Mutations at the interface of a nanobody designed against HypA

The target was the hydrogenase maturation factor HypA from Desulfovibrionaceae: MHEISLMSDIMRIATEELVRHGGRRLTLVRVRYGVLNQIVPDAMRMAFDAFIAGTPHEGAALELKEEPLRLRCRGCGKEREAASREEMFRPCPSCGKFAGFECRAGDGIFLDHLEAE

The starting binder was a nanobody (VHH): QVQLVETGGGSVQAGDSLTLSCAASERIDSFVNIGWYRQVPGKEREPVAALNVLIDVTNYADSVEGRFTISRDNAKNTMYLRMSSLKPEDTAVYYCAAISLDPARGMQRYWGQGTQVTVSS

Predicted complex (target, then binder):
């Protein structure tokens, strides 16, 4: 499962941050991810639960925050939220040019926040 | 169906070492989490040690940290619990456990049958 590998990376970072700050037990992990990453939330939750089972972190909460796709027109520089990746292959709705788009947000998976005791 | 079989339990004296083994019917690296639990009569089964298979991160209960070590041998499909500096309070039935994630069935949890460890003072 793609989400198992992604959660593995997140939890490696989370445990490293926990140790650095002297904590012993995670209570909250928040993951922020872009719509382009095609994350299945239930799979992420199952992977998280499997990671913390039998550890001091058992009972920790997982928060998943999906970020919208944000594009900037290379022709006119205007930014907007986009509904789908398909909008990257159309003329800019503001200037009408087919100059291409730069993805400003909505692509990436990050450990956004953690809480620990 | 995954089968887990513990061996290596027995009676020892306080301060002794003992190593438990758990043979799996599937490859160890097909699980996401493996671990050991123990149960004292009249109490709930409690976690002792866990190993995240994908990133090799170990976690231990406070009562055994520094004395117990979880490990695995992928070639033998076996996980281990090396217990040193044993105390009478470590007396319990020890269970190995494994978790797999299956796209069709979700999270699957498997248990061994248990092996008795008795530590005399």
């Amino acid at each position: 499962m793609h989400e198992i590998s992604l959660m593995s990376d997140i939890m490696r970072i989370a445990t490293e941050e926990l140790v650095r700050h002297g904590g012993r037990r995670l209570t909250l992990v928040r993951v922020r991810y872009g719509v382009l990453n095609q994350i299945v939330p239930d799979a992420m939750r199952m992977a998280f639960d499997a990671f913390i089972a039998g550890t001091p972190h058992e009972g920790a909460a997982l928060e998943l925050k999906e970020e919208p796709l944000r594009l900037r027109c290379r022709g006119c520089g205007k930014e907007r939220e986009a509904a789908s990746r398909e909008e990257m292959f159309r003329p800019c709705p503001s200037c009408g040019k087919f100059a291409g788009f730069e993805c400003r947000a909505g692509d990436g998976i990050f450990l956004d926040h953690l809480e620990a005791e | 169906q995954v089968q887990l079989v513990e061996t290596g339990g027995g009676s020892v004296q306080a301060g002794d070492s003992l190593t438990l083994s758990c043979a799996a019917s599937e490859r160890i690296d097909s699980f996401v989490n493996i671990g050991w639990y123990r149960q004292v009569p009249g109490k709930e089964r409690e976690p002792v040690a866990a190993l995240n298979v994908l990133i090799d991160v170990t976690n231990y209960a406070d009562s055994v940290e520094g004395r117990f070590t979880i490990s695995r041998d992928n070639a033998k499909n076996t996980m281990y619990l090396r217990m040193s500096s044993l105390k009478p309070e470590d007396t319990a039935v020890y269970y190995c456990a494994a978790i797999s994630l299956d796209p069709a069935r979700g999270m699957q949890r498997y248990w061994g049958q248990g092996t008795q460890v008795t530590v005399s003072s």

The site comprised helical target residues, including Ile4, Ser8, Met11, Arg12, Met46, Ala50 and Phe51, together with Met1 and the loop from Ala53 to His57. In the starting complex, the nanobody's CDR1 loop placed Val32 against target Ala50 and hydrogen-bonded to the target backbone through Asn33. CDR2 reached from target Ser8 across Phe51 to Pro56, CDR3 covered the area around target Met1, Met46 and Ala50, and framework residues met target Gly54. Residues are numbered sequentially along each chain, without an antibody numbering scheme. All complexes were computed models, and all outcomes were predictions rather than measurements.

Round 1 introduced Leu54→Tyr + Leu101→Val into the nanobody, and the modelled interaction got stronger. In CDR2, Leu54 had only grazed target Ile4, Ser8 and Phe51, whereas the larger tyrosine packed against them. In CDR3, valine kept target Met1 and Ile4 but gave up Met46, Ala47 and Ala50. Either fuller packing at 54 or an easier fit at 101 may have helped. The variant became the current lead.

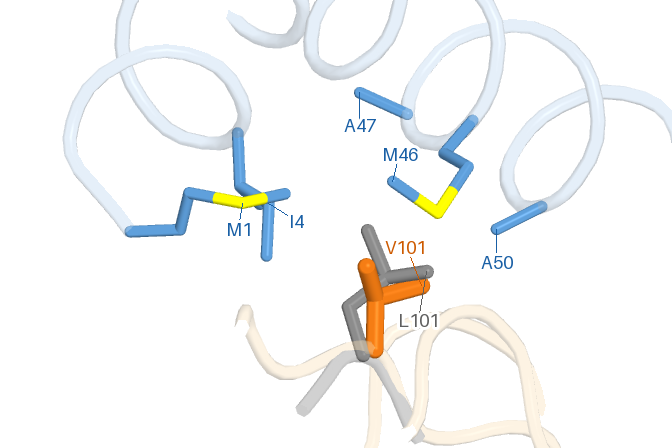
Leu101→Val is shown with the old side chain in gray, the new one in orange, and target Met1, Ile4, Met46, Ala47 and Ala50 in blue. In every panel, a dashed line is a polar contact in that particular model; the text goes by what most predictions agree on, which may be fewer bonds.

In round 2, Asn52→Thr + Val101→Leu scored far below the current lead. Asn52 in CDR2 had rested on target Phe51, and Val101 on target Met1 and Ile4, but the variant could not be placed reliably. Since the starting design had accommodated Leu101, the branched threonine was the likelier cause.

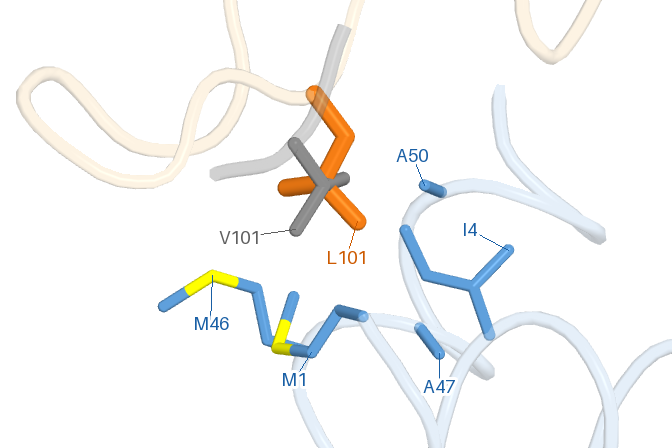
Val101→Leu is shown beside target Met1, Ile4, Met46, Ala47 and Ala50.

Tyr54→Asn + Val101→Phe, in round 3, gave a much poorer predicted binder, with no dependable binding geometry. Asparagine may have lost the tyrosine's packing on target Ile4, Ser8 and Phe51, while phenylalanine may have been too bulky beside target Met1 and Ile4.

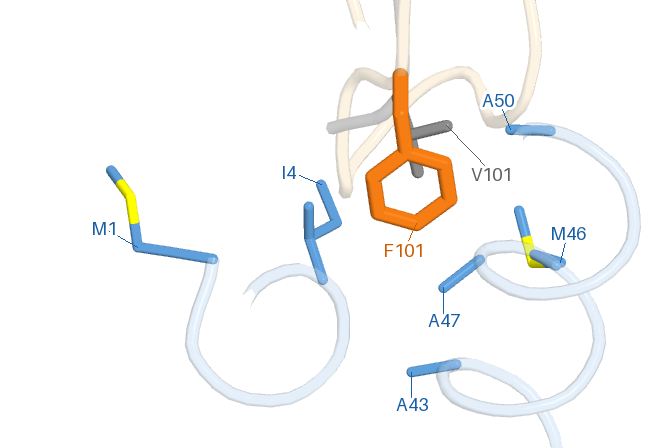
Val101→Phe is shown with target Met1, Ile4, Ala43, Met46, Ala47 and Ala50.

Round 4 combined Pro103→Trp + Gly106→Asn + Arg109→Phe and was predicted to bind far more weakly. In the current lead, Pro103 lay against target Met1, Gly106 brushed target Met46, and Arg109 brushed target Ala53 and Glu58. The new contacts were uncertain, but replacing both proline and glycine could have reshaped CDR3.

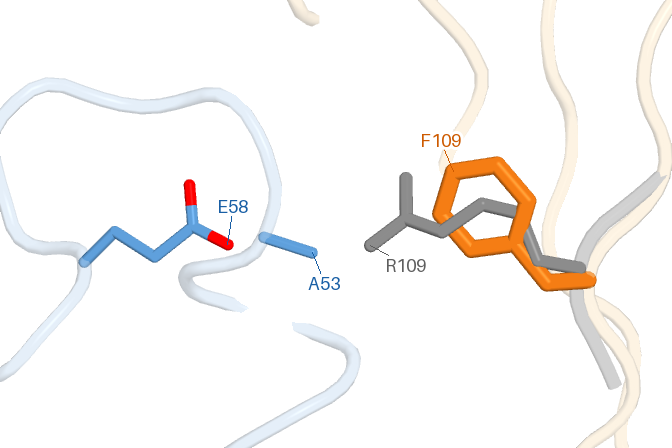
Arg109→Phe is overlaid on the earlier design's pose near target Ala53 and Glu58.

In round 5, Asn52→Leu + Tyr54→Glu + Asn59→Thr scored above the current lead. Leu52 still met target Phe51, now offering a nonpolar side chain suited to an aromatic ring. Glu54 exchanged the tyrosine's packing for a hydrogen bond to target Ser8, and Thr59 stayed against target Thr55 and Pro56. Elsewhere, binder Asn33 gained a hydrogen bond to the backbone of target Phe51, binder Tyr37 gained contact with target Gly54, and binder Val57 left target Thr15. These shifts suggested a small reseating of the nanobody, though no single mutation could be credited. This variant became the current lead, with Val101 retained.

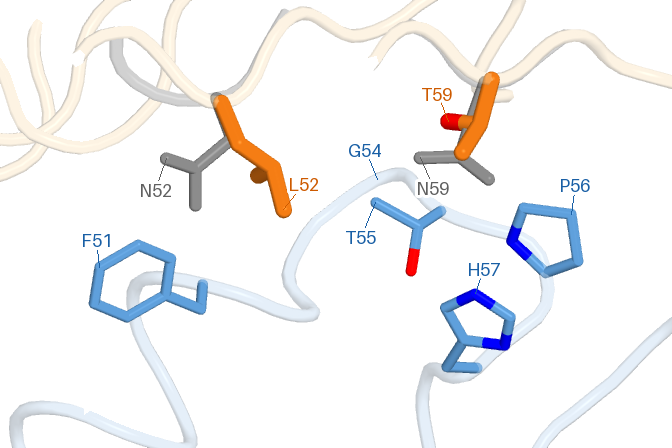
Asn59→Thr and Asn52→Leu are shown against target Phe51 and Gly54 through His57.

Round 6 applied Leu52→Asn + Thr59→Asn, and the modelled interaction became much weaker. The restored asparagines still touched target Phe51, Thr55 and Pro56, although binder Ile55 lost target Met11. Glu54 was therefore not enough to sustain the previous gain. Leu52, Thr59 or both mattered, plausibly because polar amides are costly to bury against nonpolar surfaces.

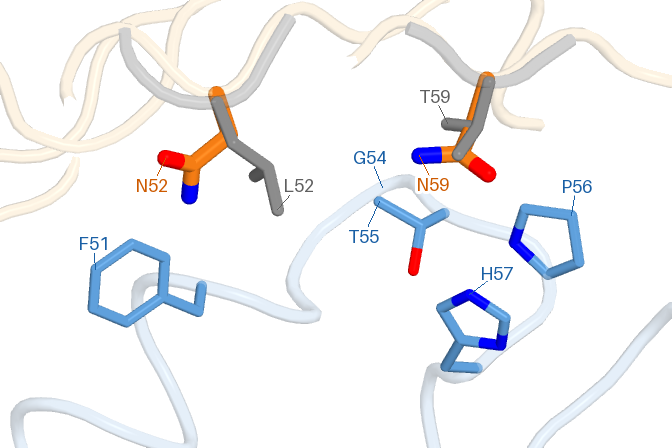
Thr59→Asn and Leu52→Asn are shown against target Phe51 and Gly54 through His57.

The round 7 variant, Leu52→Thr + Glu54→Gly + Val101→Leu, was expected to be a far weaker binder. Its position on the target was unresolved. Threonine offered less nonpolar surface for target Phe51, glycine had no side chain to bond with target Ser8, and leucine added bulk where Val101 now met target Met1, Ile4 and Met46. Any of these could have contributed.

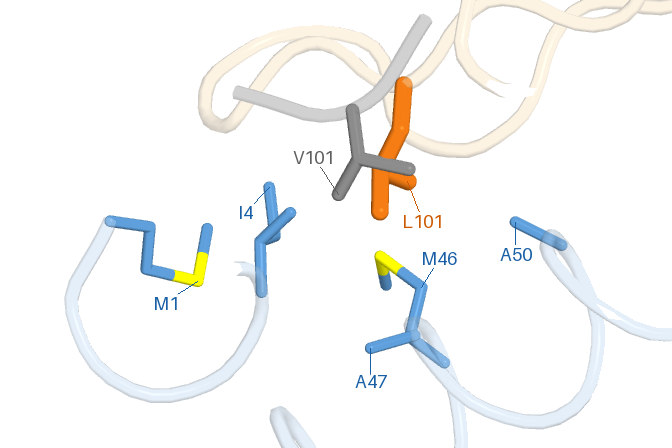
Val101→Leu appears with target Met1, Ile4, Met46, Ala47 and Ala50.

Ile55→Leu + Ile99→Arg + Gly106→Met scored far below the current lead in round 8 and yielded no trustworthy complex. Ile55 had covered target Ser8, Met11 and Arg12, Ile99 had sat on target Ala50, and Gly106 had skimmed target Met46. A long, charged arginine seemed ill suited to the alanine's methyl group, but its effect was not isolated.

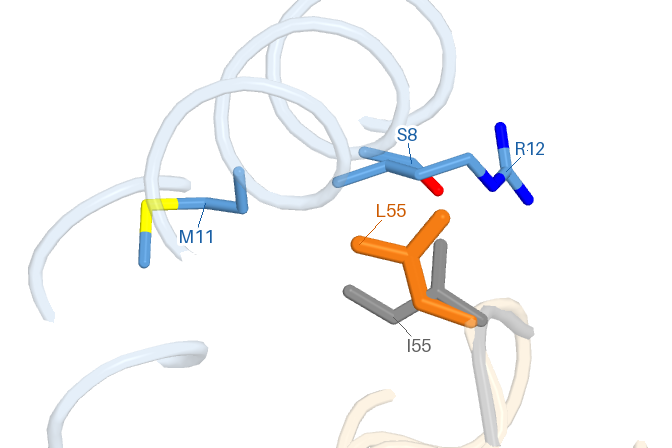
Ile55→Leu is overlaid on the earlier design's pose beside target Ser8, Met11 and Arg12.

Round 9 tested Asn33→Leu + Thr59→Tyr, a much poorer predicted binder that could not be positioned with confidence. Asn33 had hydrogen-bonded to the backbone of target Ala50, Phe51 and Ala53, which a leucine side chain cannot do. Tyrosine may also have been too large for the place Thr59 occupied on target Thr55 and Pro56.

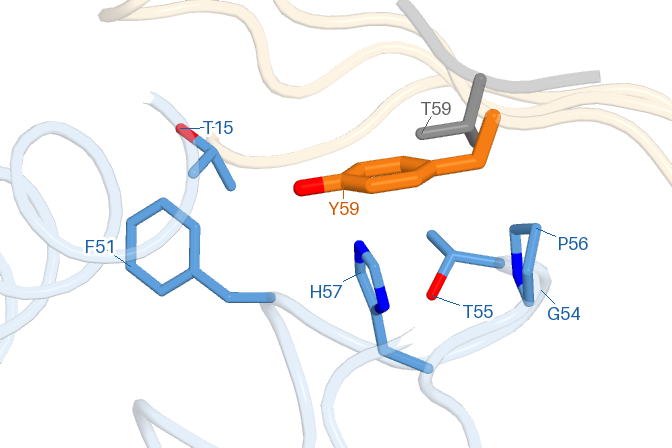
Thr59→Tyr is shown with target Thr15, Phe51 and Gly54 through His57.

With Asn33→Ile + Glu54→Gly in round 10, the nanobody was predicted to bind far more weakly. The mutations removed the side chains that had bonded to the target backbone around Phe51 and to target Ser8. No reliable arrangement emerged, consistent with these polar contacts helping to orient the binder.

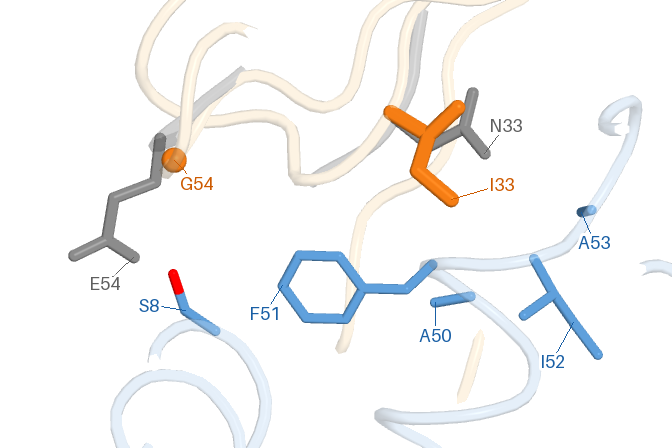
Asn33→Ile and Glu54→Gly are overlaid on the earlier design's pose with target Ser8 and Ala50 through Ala53.

In round 11, Val32→Leu + Pro103→Ala + Arg109→Asn made the modelled interaction much weaker and left the geometry uncertain. Val32 had nestled among target Ile4, Ala50 and Phe51, while Pro103 and Arg109 had only marginal contact with target Met1 and Ala53, respectively. Crowding at 32 or a less rigid CDR3 could have been responsible.

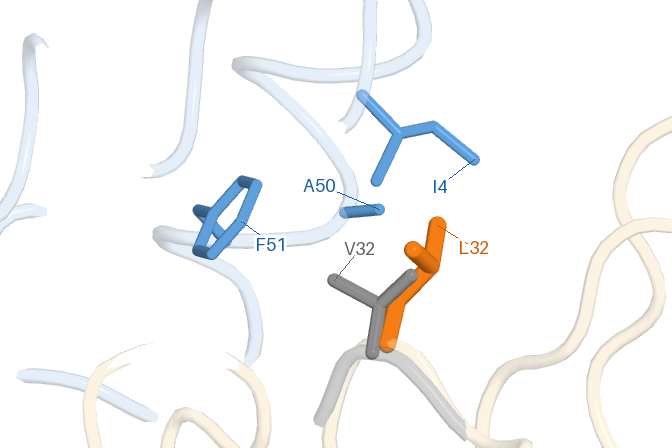
Val32→Leu is overlaid on the earlier design's pose among target Ile4, Ala50 and Phe51.

Leu52→Ile + Thr59→His, in round 12, scored below the current lead. Ile52 kept target Phe51, and His59 kept target Thr55 and Pro56, but binder Asn33 lost its hydrogen bond to the Phe51 backbone. The altered side-chain shapes may have displaced the binder enough to break that bond.

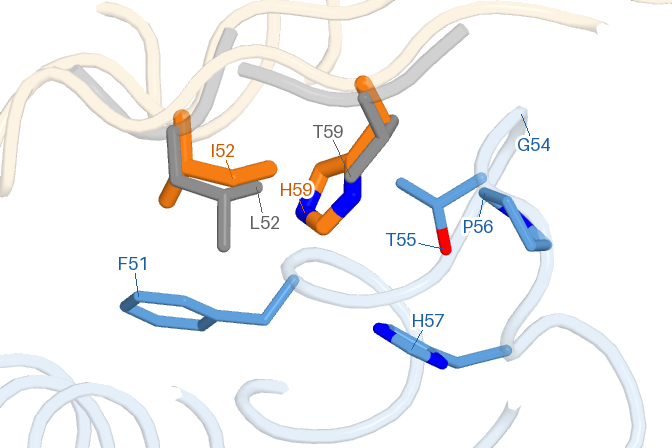
Thr59→His and Leu52→Ile are shown against target Phe51 and Gly54 through His57.

Round 13 introduced Val32→Met + Ala50→Phe into the nanobody, which was then expected to be a much weaker binder. Val32 had fitted against target Ile4, Ala50 and Phe51, and the binder's own Ala50, in CDR2, had lightly touched target Ala53, Gly54 and Thr55. The variant had no dependable placement, perhaps because one or both larger side chains lacked room.

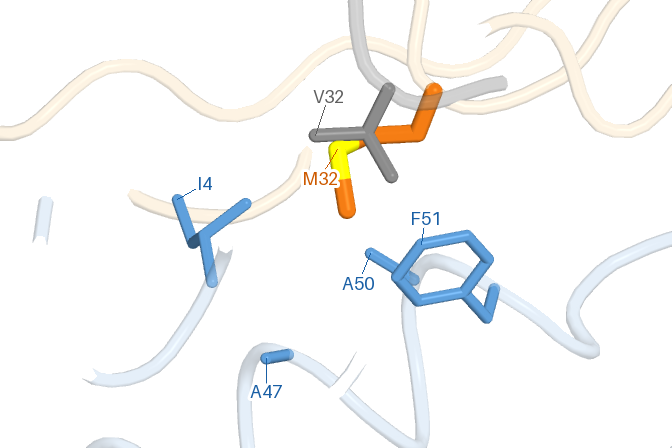
Val32→Met is shown among target Ile4, Ala47, Ala50 and Phe51.

In round 14, Val32→Ile + Thr59→Asn + Met107→Gln produced a far poorer predicted binder. Positions 32 and 59 kept their partners, and binder Val57 regained target Thr15. However, Met107 in CDR3 had spanned target Met46, Asp49 and Ala50, whereas the more polar glutamine reached only Ala50. That lost packing was a possible cause, as were added bulk at 32 and the return of Asn59, also present in round 6.

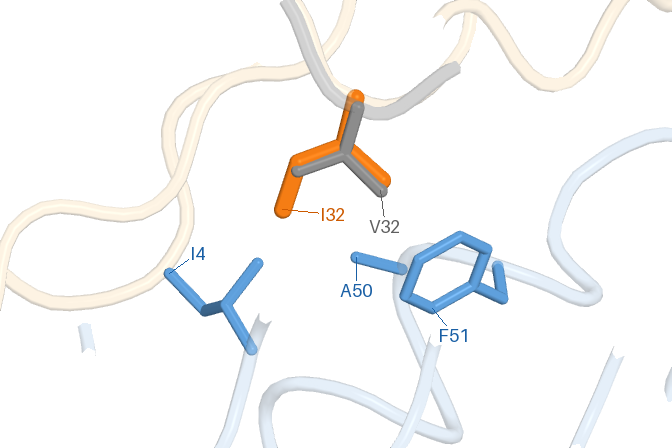
Val32→Ile is shown among target Ile4, Ala50 and Phe51.

Thr59→Leu + Ile99→Trp scored far below the current lead in round 15. Leu59 held target Thr55 but lost Pro56, and Trp99 lay on target Ala53 instead of Ala50. The indole probably did not fit where isoleucine had, and leucine appeared to follow the target loop less closely than threonine.

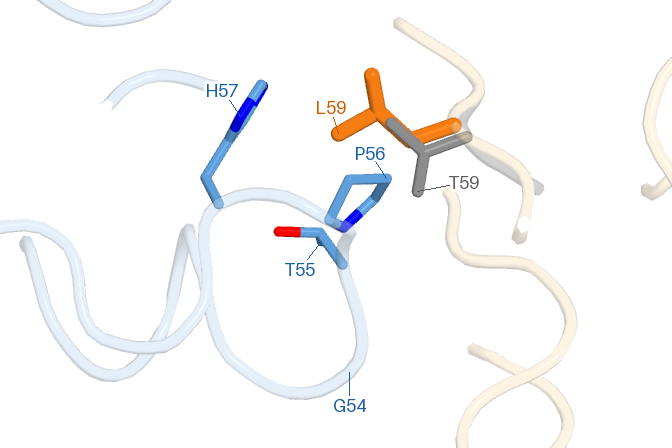
Thr59→Leu is shown beside target Gly54, Thr55, Pro56 and His57.

Round 16 tested Glu54→Arg + Ile55→Leu, which was predicted to bind more weakly. Position 54 traded its hydrogen bond to target Ser8 for a backbone hydrogen bond with target Arg12. Leu55 retained target Ser8, Met11 and Arg12 and added Phe51, yet binder Asn33 lost its bond to the Phe51 backbone. The lost bonds, or a positive charge near target Arg12, may have outweighed the added packing.

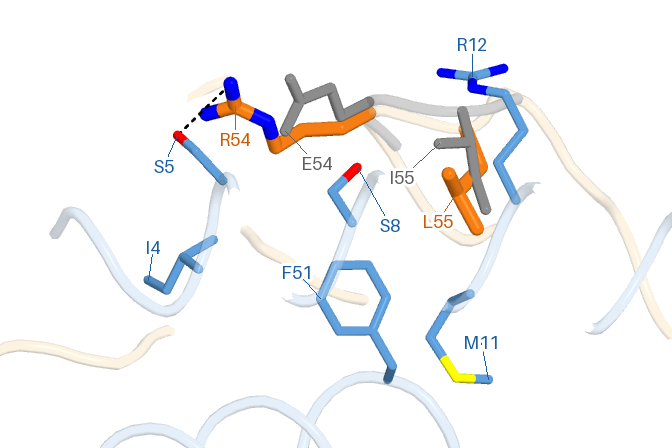
Ile55→Leu and Glu54→Arg are shown with target Ile4, Ser5, Ser8, Met11, Arg12 and Phe51.

The best design overall came from round 5 and differed from the start by Asn52→Leu + Leu54→Glu + Asn59→Thr + Leu101→Val. It was a far better predicted binder than the starting nanobody, with an interface modelled at moderate confidence.

Its sequence was: QVQLVETGGGSVQAGDSLTLSCAASERIDSFVNIGWYRQVPGKEREPVAALLVEIDVTTYADSVEGRFTISRDNAKNTMYLRMSSLKPEDTAVYYCAAISVDPARGMQRYWGQGTQVTVSS

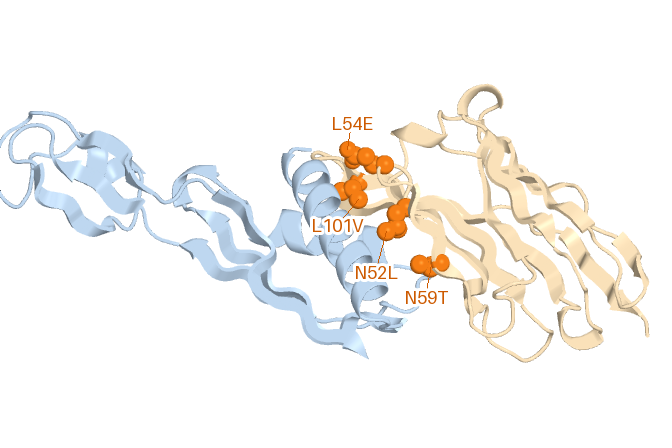
The final complex is shown with the target in pale blue, the binder in pale orange, and side chains that differ from the start as orange spheres.

Overall, the predictions favored closely fitting nonpolar side chains around target Ile4, Met46, Ala50 and Phe51: valines at binder positions 32 and 101, leucine at 52, isoleucine at 99 and methionine at 107. Binder Ile55 extended this surface to target Met11 and Arg12, a compact threonine at 59 suited target Thr55 and Pro56, and framework Tyr37 and Pro47 covered target Gly54. The favored polar contacts ran from binder Asn33 to the target backbone where helix gave way to loop, and from binder Glu54 to target Ser8. The predictions disfavored variants with more bulk at binder positions 32, 50, 59, 99 or 101, polar replacements at 52 or 107, nonpolar ones at 33, glycine or arginine at 54, or substitutions of Pro103 and Gly106. Because every round combined mutations, these preferences for individual positions remained inferences.